Reading the interface between a minibinder and a DUF501 protein

A phenylalanine flanked by two prolines sits on a loop of the target, a bacterial DUF501 domain-containing protein, offering a greasy surface with charged side chains nearby. An 82-residue minibinder lay across this site, mainly by way of its fourth helix. Every structure here was computed rather than measured, and each effect on binding reflects how a prediction judged the interface.

Target sequence: MSLPPVTESDREVVARQLGRPPRAVRAVAARCPSGHPSVVQTSPRLEDGTPFPTLYYLTCPRLTSLVSRLEASGLMREMTDRLATDEDLAAAYLAAHRSYLAQRDAIEPLGTEVSAGGMPGRVKCLHVHVAHALAVGPGVNPFGDEALAALAADWPAGDCAR

Starting binder: GNKNITFDDKEIVSLAKELEKYYDILSLDGIVEVHKKLSKLDPDYIIIYKLVEEAADKQEIFSLSYIAFDIFYKKFPDVPKI

Predicted structure:
Amino acid sequence: MSLPPVTESDREVVARQLGRPPRAVRAVAARCPSGHPSVVQTSPRLEDGTPFPTLYYLTCPRLTSLVSRLEASGLMREMTDRLATDEDLAAAYLAAHRSYLAQRDAIEPLGTEVSAGGMPGRVKCLHVHVAHALAVGPGVNPFGDEALAALAADWPAGDCAR
Amino acid sequence: GNKNITFDDKEIVSLAKELEKYYDILSLDGIVEVHKKLSKLDPDYIIIYKLVEEAADKQEIFSLSYIAFDIFYKKFPDVPKI
């Protein structure tokens, strides 16, 4: 997936969404229907060279809040438990981990198998998985897809302006 | 020198278990506190702790904490990973 570099206008919107200057934003990876950034692609290293393994980062405040409520419901533990008994799910999640690393390494290799969100063996941050699914589309991150489906009941418009 | 875990290694193991607990209950303050304690055990860790402390939200804290602990485990390979 080829993404245009982040514009100054988008960087300003992201700064307002986060309430601070964004770190290492490279591009906008997804937008809500009204056109506001929802996910940014980050550089694998911060400006000072520090590794930053989270490649796709949620910026929409409402979406971030809804995902946090979903985490508080205990869903991540249920998802992790299913990895032990569902071979197809475990294979899909491992593939998501490898796809994530391949995209990050195409920008700049970090020399680590650490990806994000607990992949491939645990689910530790649904925000990462939702960001991944929004950035690359359905069928890649099974837990991102599942989380987005769960959120659709509470936020059918999917639009930060509404 | 020691064959297994020294007194300092036992403290590192305890901090690693505490970190896993804070990951499980999503305690951002707890994550920061573990990294603060680790920075007192190894001066090379101070820079990483400062980045974790300055992280603005959970997406940054988890990202920096995972890398920080991966680097830390490479210096202490006998400590069980979480």

Each step edited the incumbent, the best design up to that point, and edits were carried forward only if they improved on it.

The first step was Ser63Tyr, in the binder's fourth helix, and its predicted effect was negative. The serine had rested against the target's Phe52 and Pro53 and hydrogen-bonded to both the backbone and side chain of Thr54. The variant could not be placed reliably, perhaps because a tyrosine ring was too large for that close polar fit.

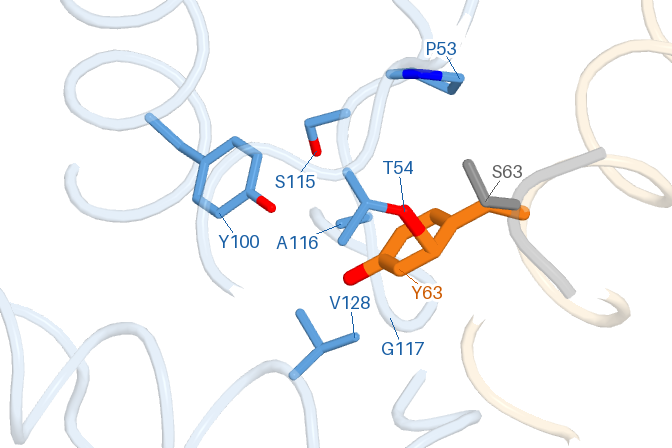
Ser63Tyr near target Pro53, Thr54 and Tyr100, with the old side chain gray, the new one orange and target residues blue. Throughout, dashed lines are the polar contacts of just the one model drawn; a bond that most other predictions lack is treated as absent in the text.

Asp57Lys with Lys58Tyr also had a negative predicted effect. At the entrance to the fourth helix, binder Asp57 had hydrogen-bonded to target Tyr57, while binder Lys58 formed a salt bridge with target Glu71. Changing both charges may have spoiled these pairings, but the new binding geometry was too uncertain to tell.

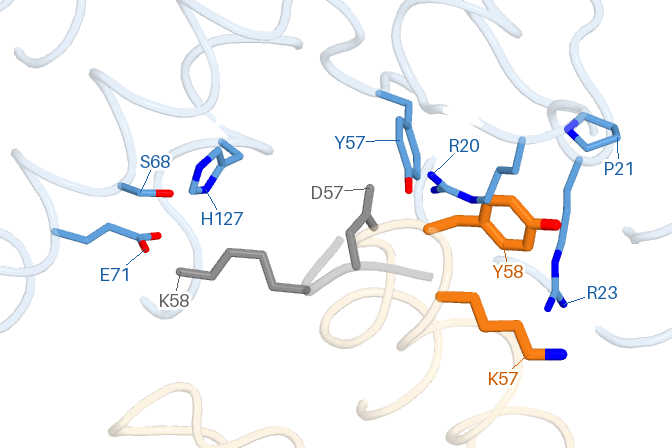
Asp57Lys and Lys58Tyr, overlaid on the earlier design's pose, near target Arg20, Tyr57, Glu71 and His127.

For Ile82Gln, at the binder's C-terminus, the predicted effect was positive, and the variant became the incumbent. Isoleucine had only grazed target Arg122, whereas glutamine made a backbone hydrogen bond with it. Binder Lys74 also gained a hydrogen bond to the backbone of target Gly111. A polar tail plausibly settled more comfortably beside the arginine.

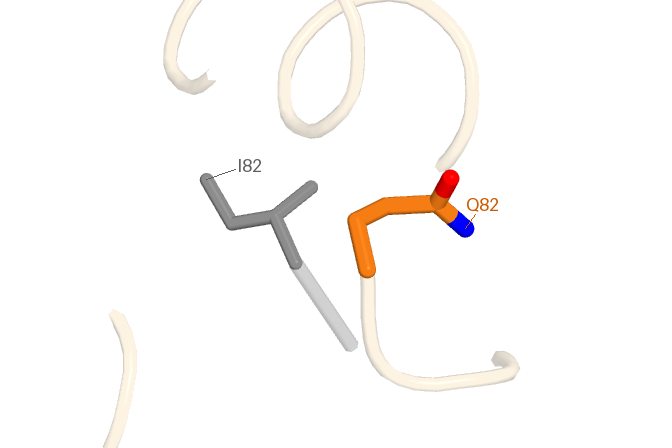
Ile82Gln, with no target residue near enough to be drawn.

Gln59Glu and Ile67Leu, both in the fourth helix, had a strongly negative predicted effect. Binder Gln59 had nestled against target Tyr57, Leu58 and His127, bonding to the Leu58 backbone, and binder Ile67 had covered target Pro51, Pro53 and Thr112. No dependable placement emerged. Glutamate lacks glutamine's hydrogen bond donor, a possible cause, though the leucine's different branching could also have mattered.

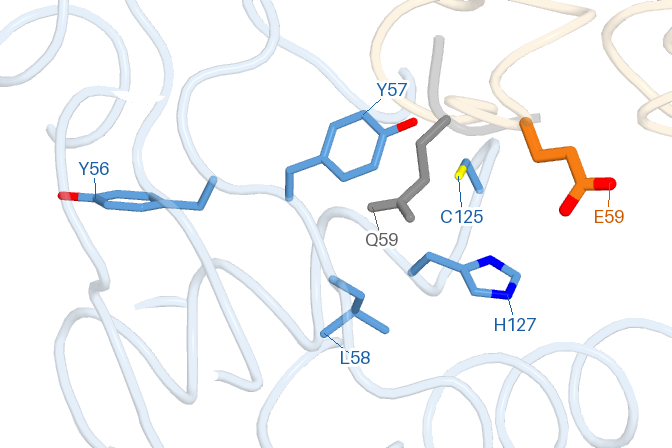
Gln59Glu, overlaid on the earlier design's pose, near target Tyr57, Leu58 and His127.

The next step paired Gln59Leu with Glu60Phe, and the predicted effect was again strongly negative. Where this variant would sit was unclear. Its hydrophobic side chains could reproduce neither the glutamine's hydrogen bond to target Leu58 nor the glutamate's salt bridge with target Arg23, suggesting that this stretch needed polar groups as well as packing.

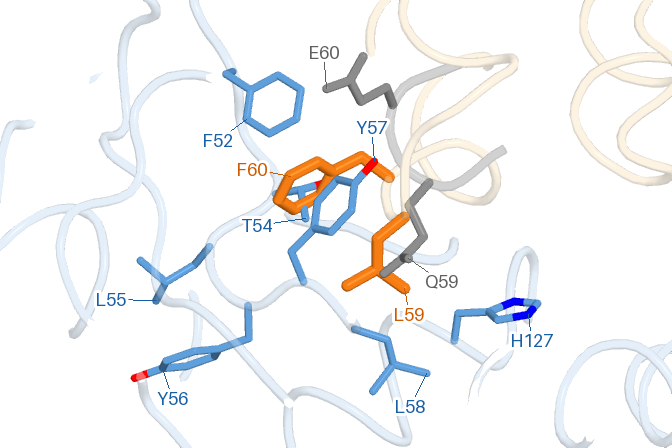
Gln59Leu and Glu60Phe, overlaid on the earlier design's pose, near target Phe52, Tyr57 and Leu58.

Leu51Asn and Tyr66Glu produced a strongly positive predicted effect, and both were kept. In the third helix, the leucine had simply leaned on target Thr50. Asparagine hydrogen-bonded to the target's Arg23, Asp48 and Thr50 and touched Leu46, its amide able to both donate and accept. In the fourth helix, position 66 exchanged contact with target Lys124 for Val114. The new polar network is an appealing explanation, although this step could not separate the edits.

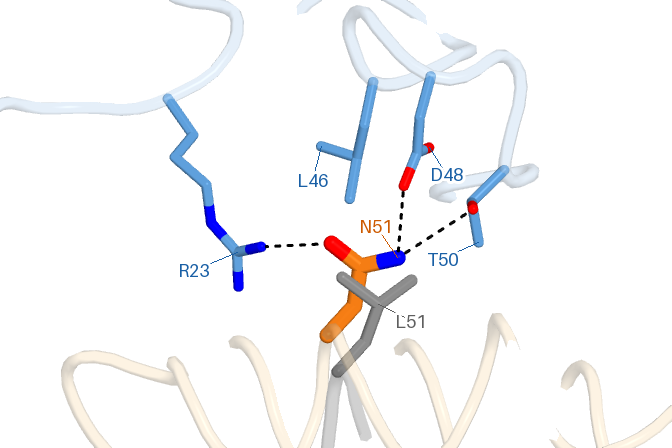
Leu51Asn among target Arg23, Leu46, Asp48 and Thr50.

With Ala56Val and Ser63Phe, the predicted effect was strongly negative. The valine, in the loop before the fourth helix, touched target Arg20 as alanine had. Phenylalanine still met target Phe52 but lost the serine's hydrogen bonds to Thr54, and binder Leu64 and Glu66 lost their packing too. Given the earlier tyrosine result, position 63 was the likelier cause.

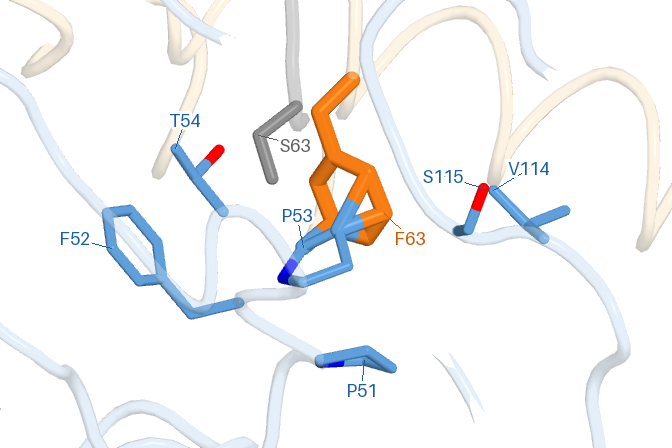
Ser63Phe beside target Phe52, Pro53 and Thr54.

Combining Asp57Leu with Glu60Asp gave a large negative predicted effect and left no trustworthy model of the complex. Leucine could not supply the aspartate's hydrogen bond to target Tyr57. The edit at binder position 60 preserved the charge but shortened the side chain, which may have compromised its reach to the target's Arg23, Phe52 and Tyr57.

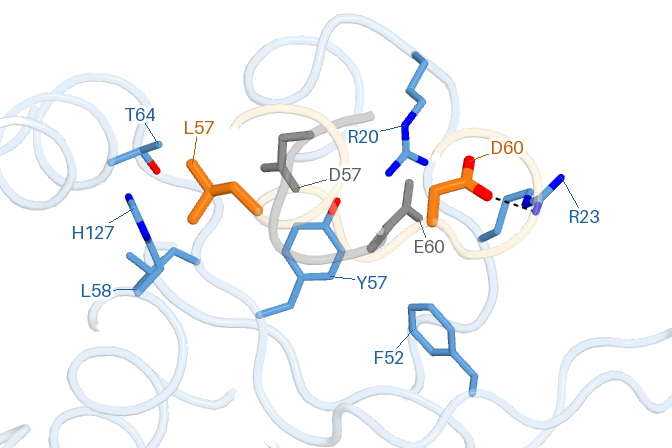
Asp57Leu and Glu60Asp near target Arg20, Arg23, Phe52 and Tyr57.

Asn51Phe came alone, and its predicted effect was strongly negative. The ring lay against the target's Arg23, Leu46, Thr50 and Phe52, but the asparagine's hydrogen bonds vanished. Elsewhere, some packing was gained and some lost. Filling this spot with hydrophobic surface was apparently a poor substitute for satisfying its polar groups.

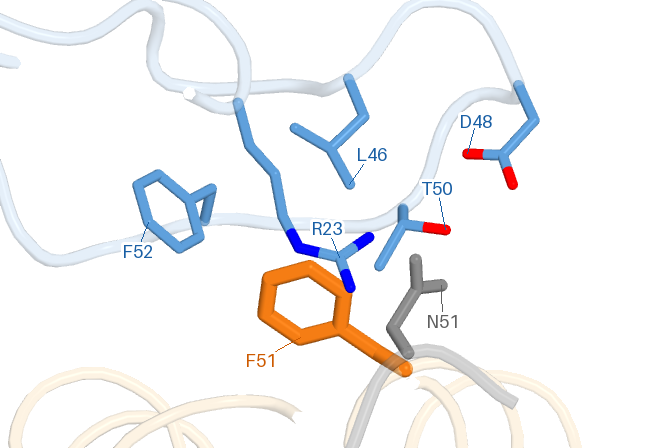
Asn51Phe among target Arg23, Leu46, Asp48, Thr50 and Phe52.

The predicted effect of Glu54Gln with Lys58Phe was roughly neutral, so the incumbent stayed. In the third helix, binder position 54 gave up a salt bridge with target Arg23 and a backbone hydrogen bond with Arg20. The phenylalanine lost lysine's bridge to target Glu71, but kept contact with His127 and added Thr64 and Cys125. That packing may have offset the missing charge pairs.

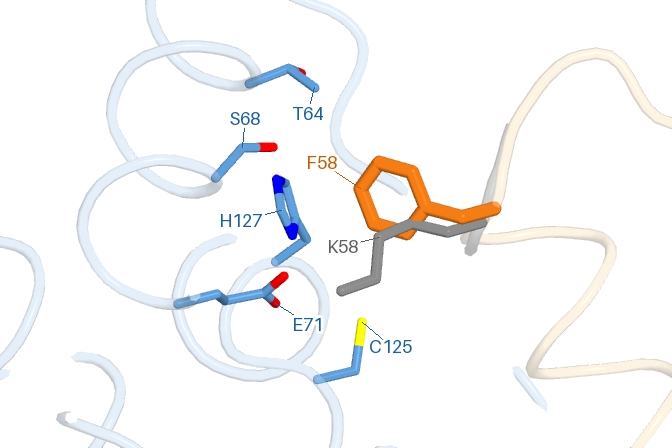
Lys58Phe near target Thr64, Glu71, Cys125 and His127.

Two neighboring loop edits, Ala55Gln and Ala56Asp, had essentially no predicted effect and were not retained. Binder position 55 remained at the fringe of target Arg20 and Arg23, while position 56 lost its contact with Arg20. Placing an acid near an arginine did not by itself create a salt bridge.

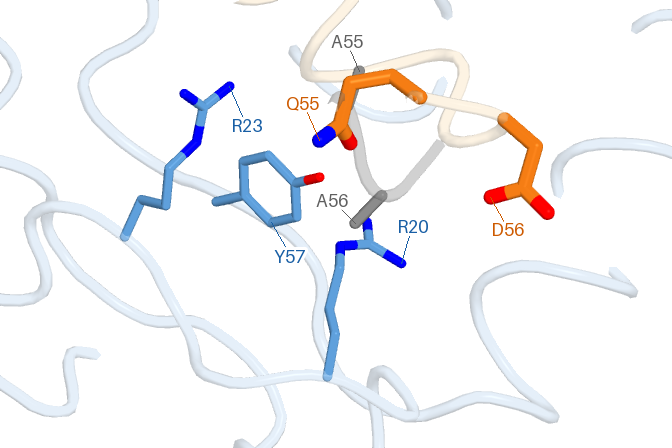
Ala55Gln and Ala56Asp near target Arg20, Arg23 and Tyr57.

In the first helix, Tyr23Glu and Asp24Gln had a positive predicted effect and entered the incumbent. The tyrosine had rested against target Lys124, and glutamate formed a salt bridge with it instead. Glutamine gave up the aspartate's bridges to target Arg122 and Lys124. Meanwhile, binder Glu66 gained a bridge to that same lysine and binder Phe62 packed against it, so the benefit may have come from a better arrangement around one positive charge.

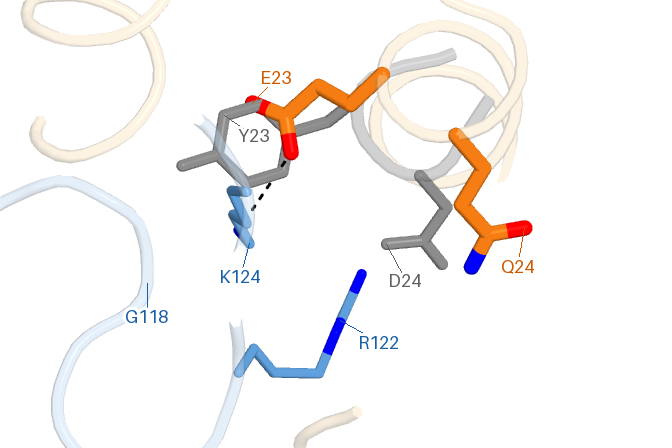
Tyr23Glu and Asp24Gln near target Gly118, Arg122 and Lys124.

Leu64Phe with Lys74Ala, both in the fourth helix, was negative in its predicted effect. Leucine had touched target Phe52, and the larger ring also reached Arg23, Leu46 and Thr50. Alanine lost the lysine's faint contact with target Gly111 and Thr112, and binder Asp70 came away from target Val114. These contacts did not clearly explain the decline.

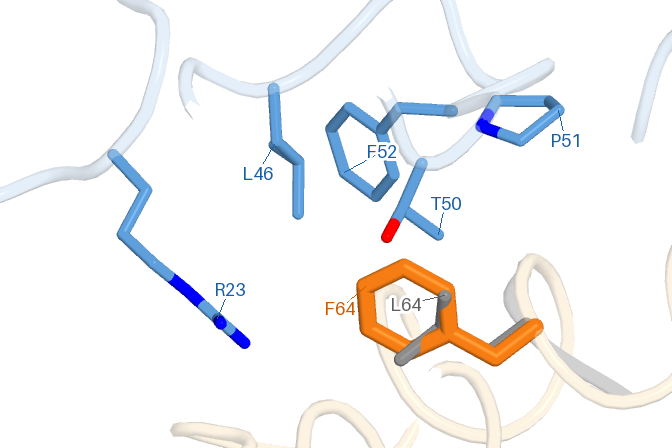
Leu64Phe beside target Arg23, Leu46, Thr50 and Phe52.

For Gln24Asp and Glu54Leu, the predicted effect was about neutral, and neither was kept. The restored aspartate bridged to target Arg122, while leucine lost the glutamate's polar links to target Arg20 and Arg23. A gain may have cancelled a loss, or neither position mattered much.

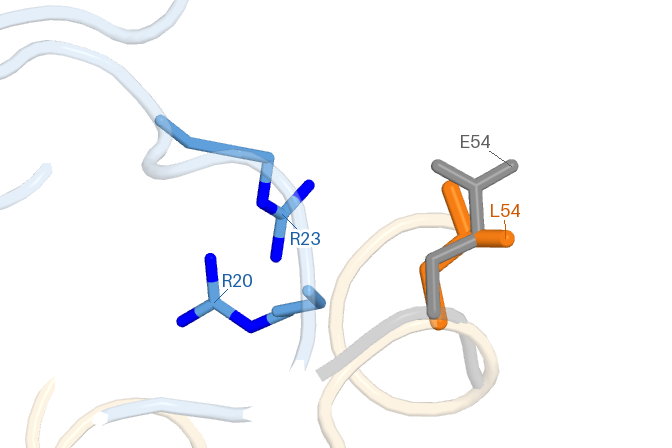
Glu54Leu beside target Arg20 and Arg23.

Ser63Val and Ile67Gln brought a strongly negative predicted effect. Valine touched target Phe52 and Thr54 but, lacking a hydroxyl, made none of the serine's hydrogen bonds. Glutamine maintained the isoleucine's contacts with target Pro51 and Pro53. This suggested that even a modest side chain could not replace the serine, although the second edit may have shared the blame.

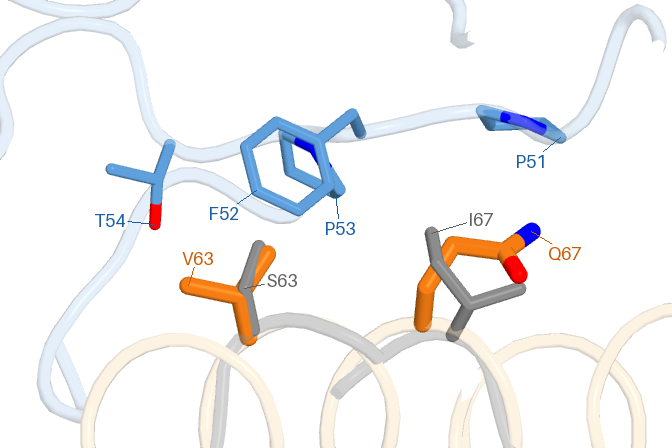
Ser63Val and Ile67Gln along target Pro51, Phe52, Pro53 and Thr54.

On its own, Glu54Asp had a neutral predicted effect, leaving the incumbent in place. The shorter acid retained the salt bridge with target Arg23 and lost the backbone hydrogen bond with Arg20, which therefore seemed dispensable.

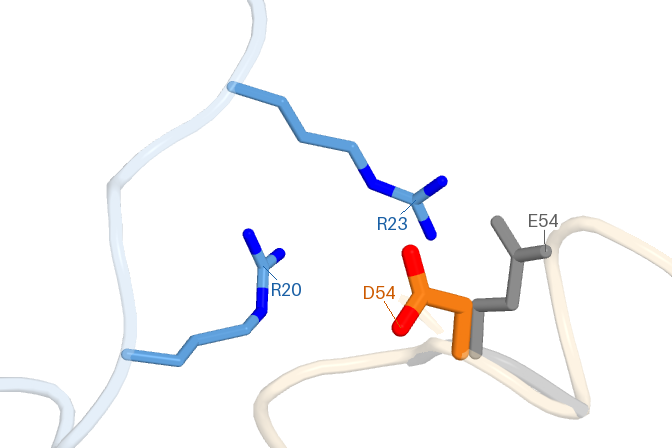
Glu54Asp beside target Arg20 and Arg23.

Asp42Glu with Asn51His likewise showed no clear predicted effect and was not carried forward. Binder position 42, in a loop, made no lasting contact in either form. Histidine preserved the asparagine's hydrogen bonds to the target's Arg23, Asp48 and Thr50. Set beside the phenylalanine result, this implied that a ring was acceptable here if it could hydrogen-bond.

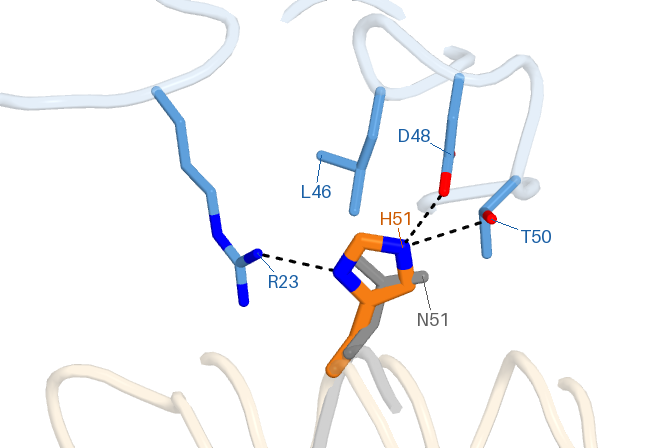
Asn51His among target Arg23, Leu46, Asp48 and Thr50.

The predicted effect of Leu26Asn with Phe62Glu was strongly negative. In the loop after the first helix, asparagine retained little of the leucine's contact with target Glu71. Binder position 62 shifted from target Lys124 to Cys125, and binder Lys58 lost its packing against target His127. Removing two hydrophobic side chains may have loosened this flank, though their separate costs were unknown.

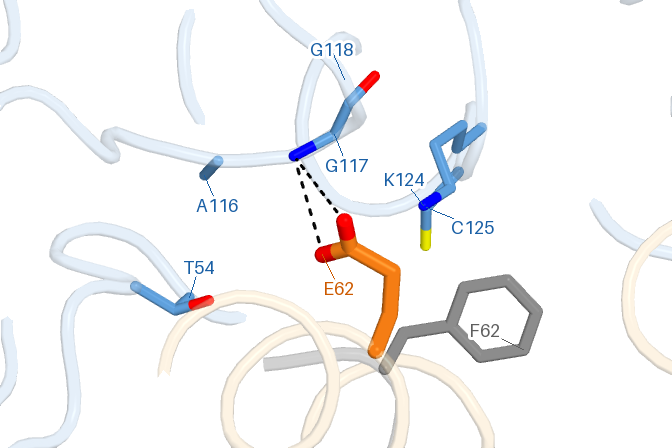
Phe62Glu near target Thr54, Lys124 and Cys125.

The best design overall was the incumbent carrying Tyr23Glu, Asp24Gln, Leu51Asn, Tyr66Glu and Ile82Gln. Its predicted binding was far better than that of the start, and its interface was modelled with confidence.

Final binder: GNKNITFDDKEIVSLAKELEKYEQILSLDGIVEVHKKLSKLDPDYIIIYKNVEEAADKQEIFSLSEIAFDIFYKKFPDVPKQ

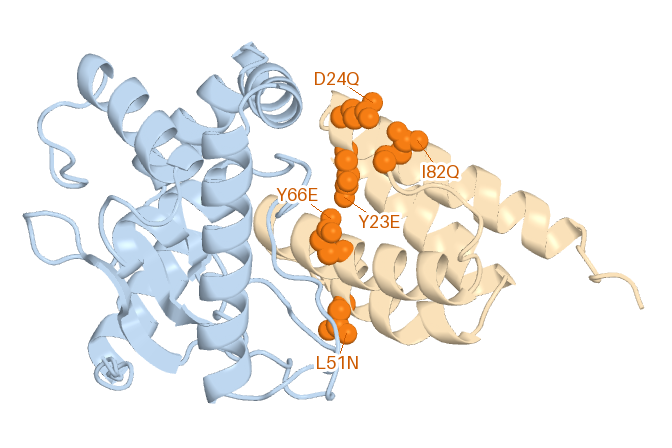
The whole final complex, with the target pale blue, the binder pale orange and side chains that differ from the start as orange spheres.

Against this target, the predictions favor a fourth helix that combines packing with well-placed polar groups. Binder position 63 is best served by serine, small and able to bond with target Thr54. Binder Gln59 meets the backbone of target Leu58, binder Glu60 pairs with target Arg23, and the nearby binder Asp57 bonds to target Tyr57, though the evidence for these three comes from paired edits. Around them, binder Leu64 and Ile67 cover the target's phenylalanine and its flanking prolines.

Beyond that core, the predictions favor asparagine or histidine at binder position 51, facing the target's Arg23, Asp48 and Thr50, and glutamine at the C-terminus. They also favor designs with acids at binder positions 23 and 66 around target Lys124, and with hydrophobic side chains retained at binder positions 26 and 62. Binder positions 42, 54 and 55 appear tolerant. The main thing to avoid is trading the hydrogen bonds at binder positions 51 and 63 for hydrophobic bulk, even when the larger side chain finds new surface to touch.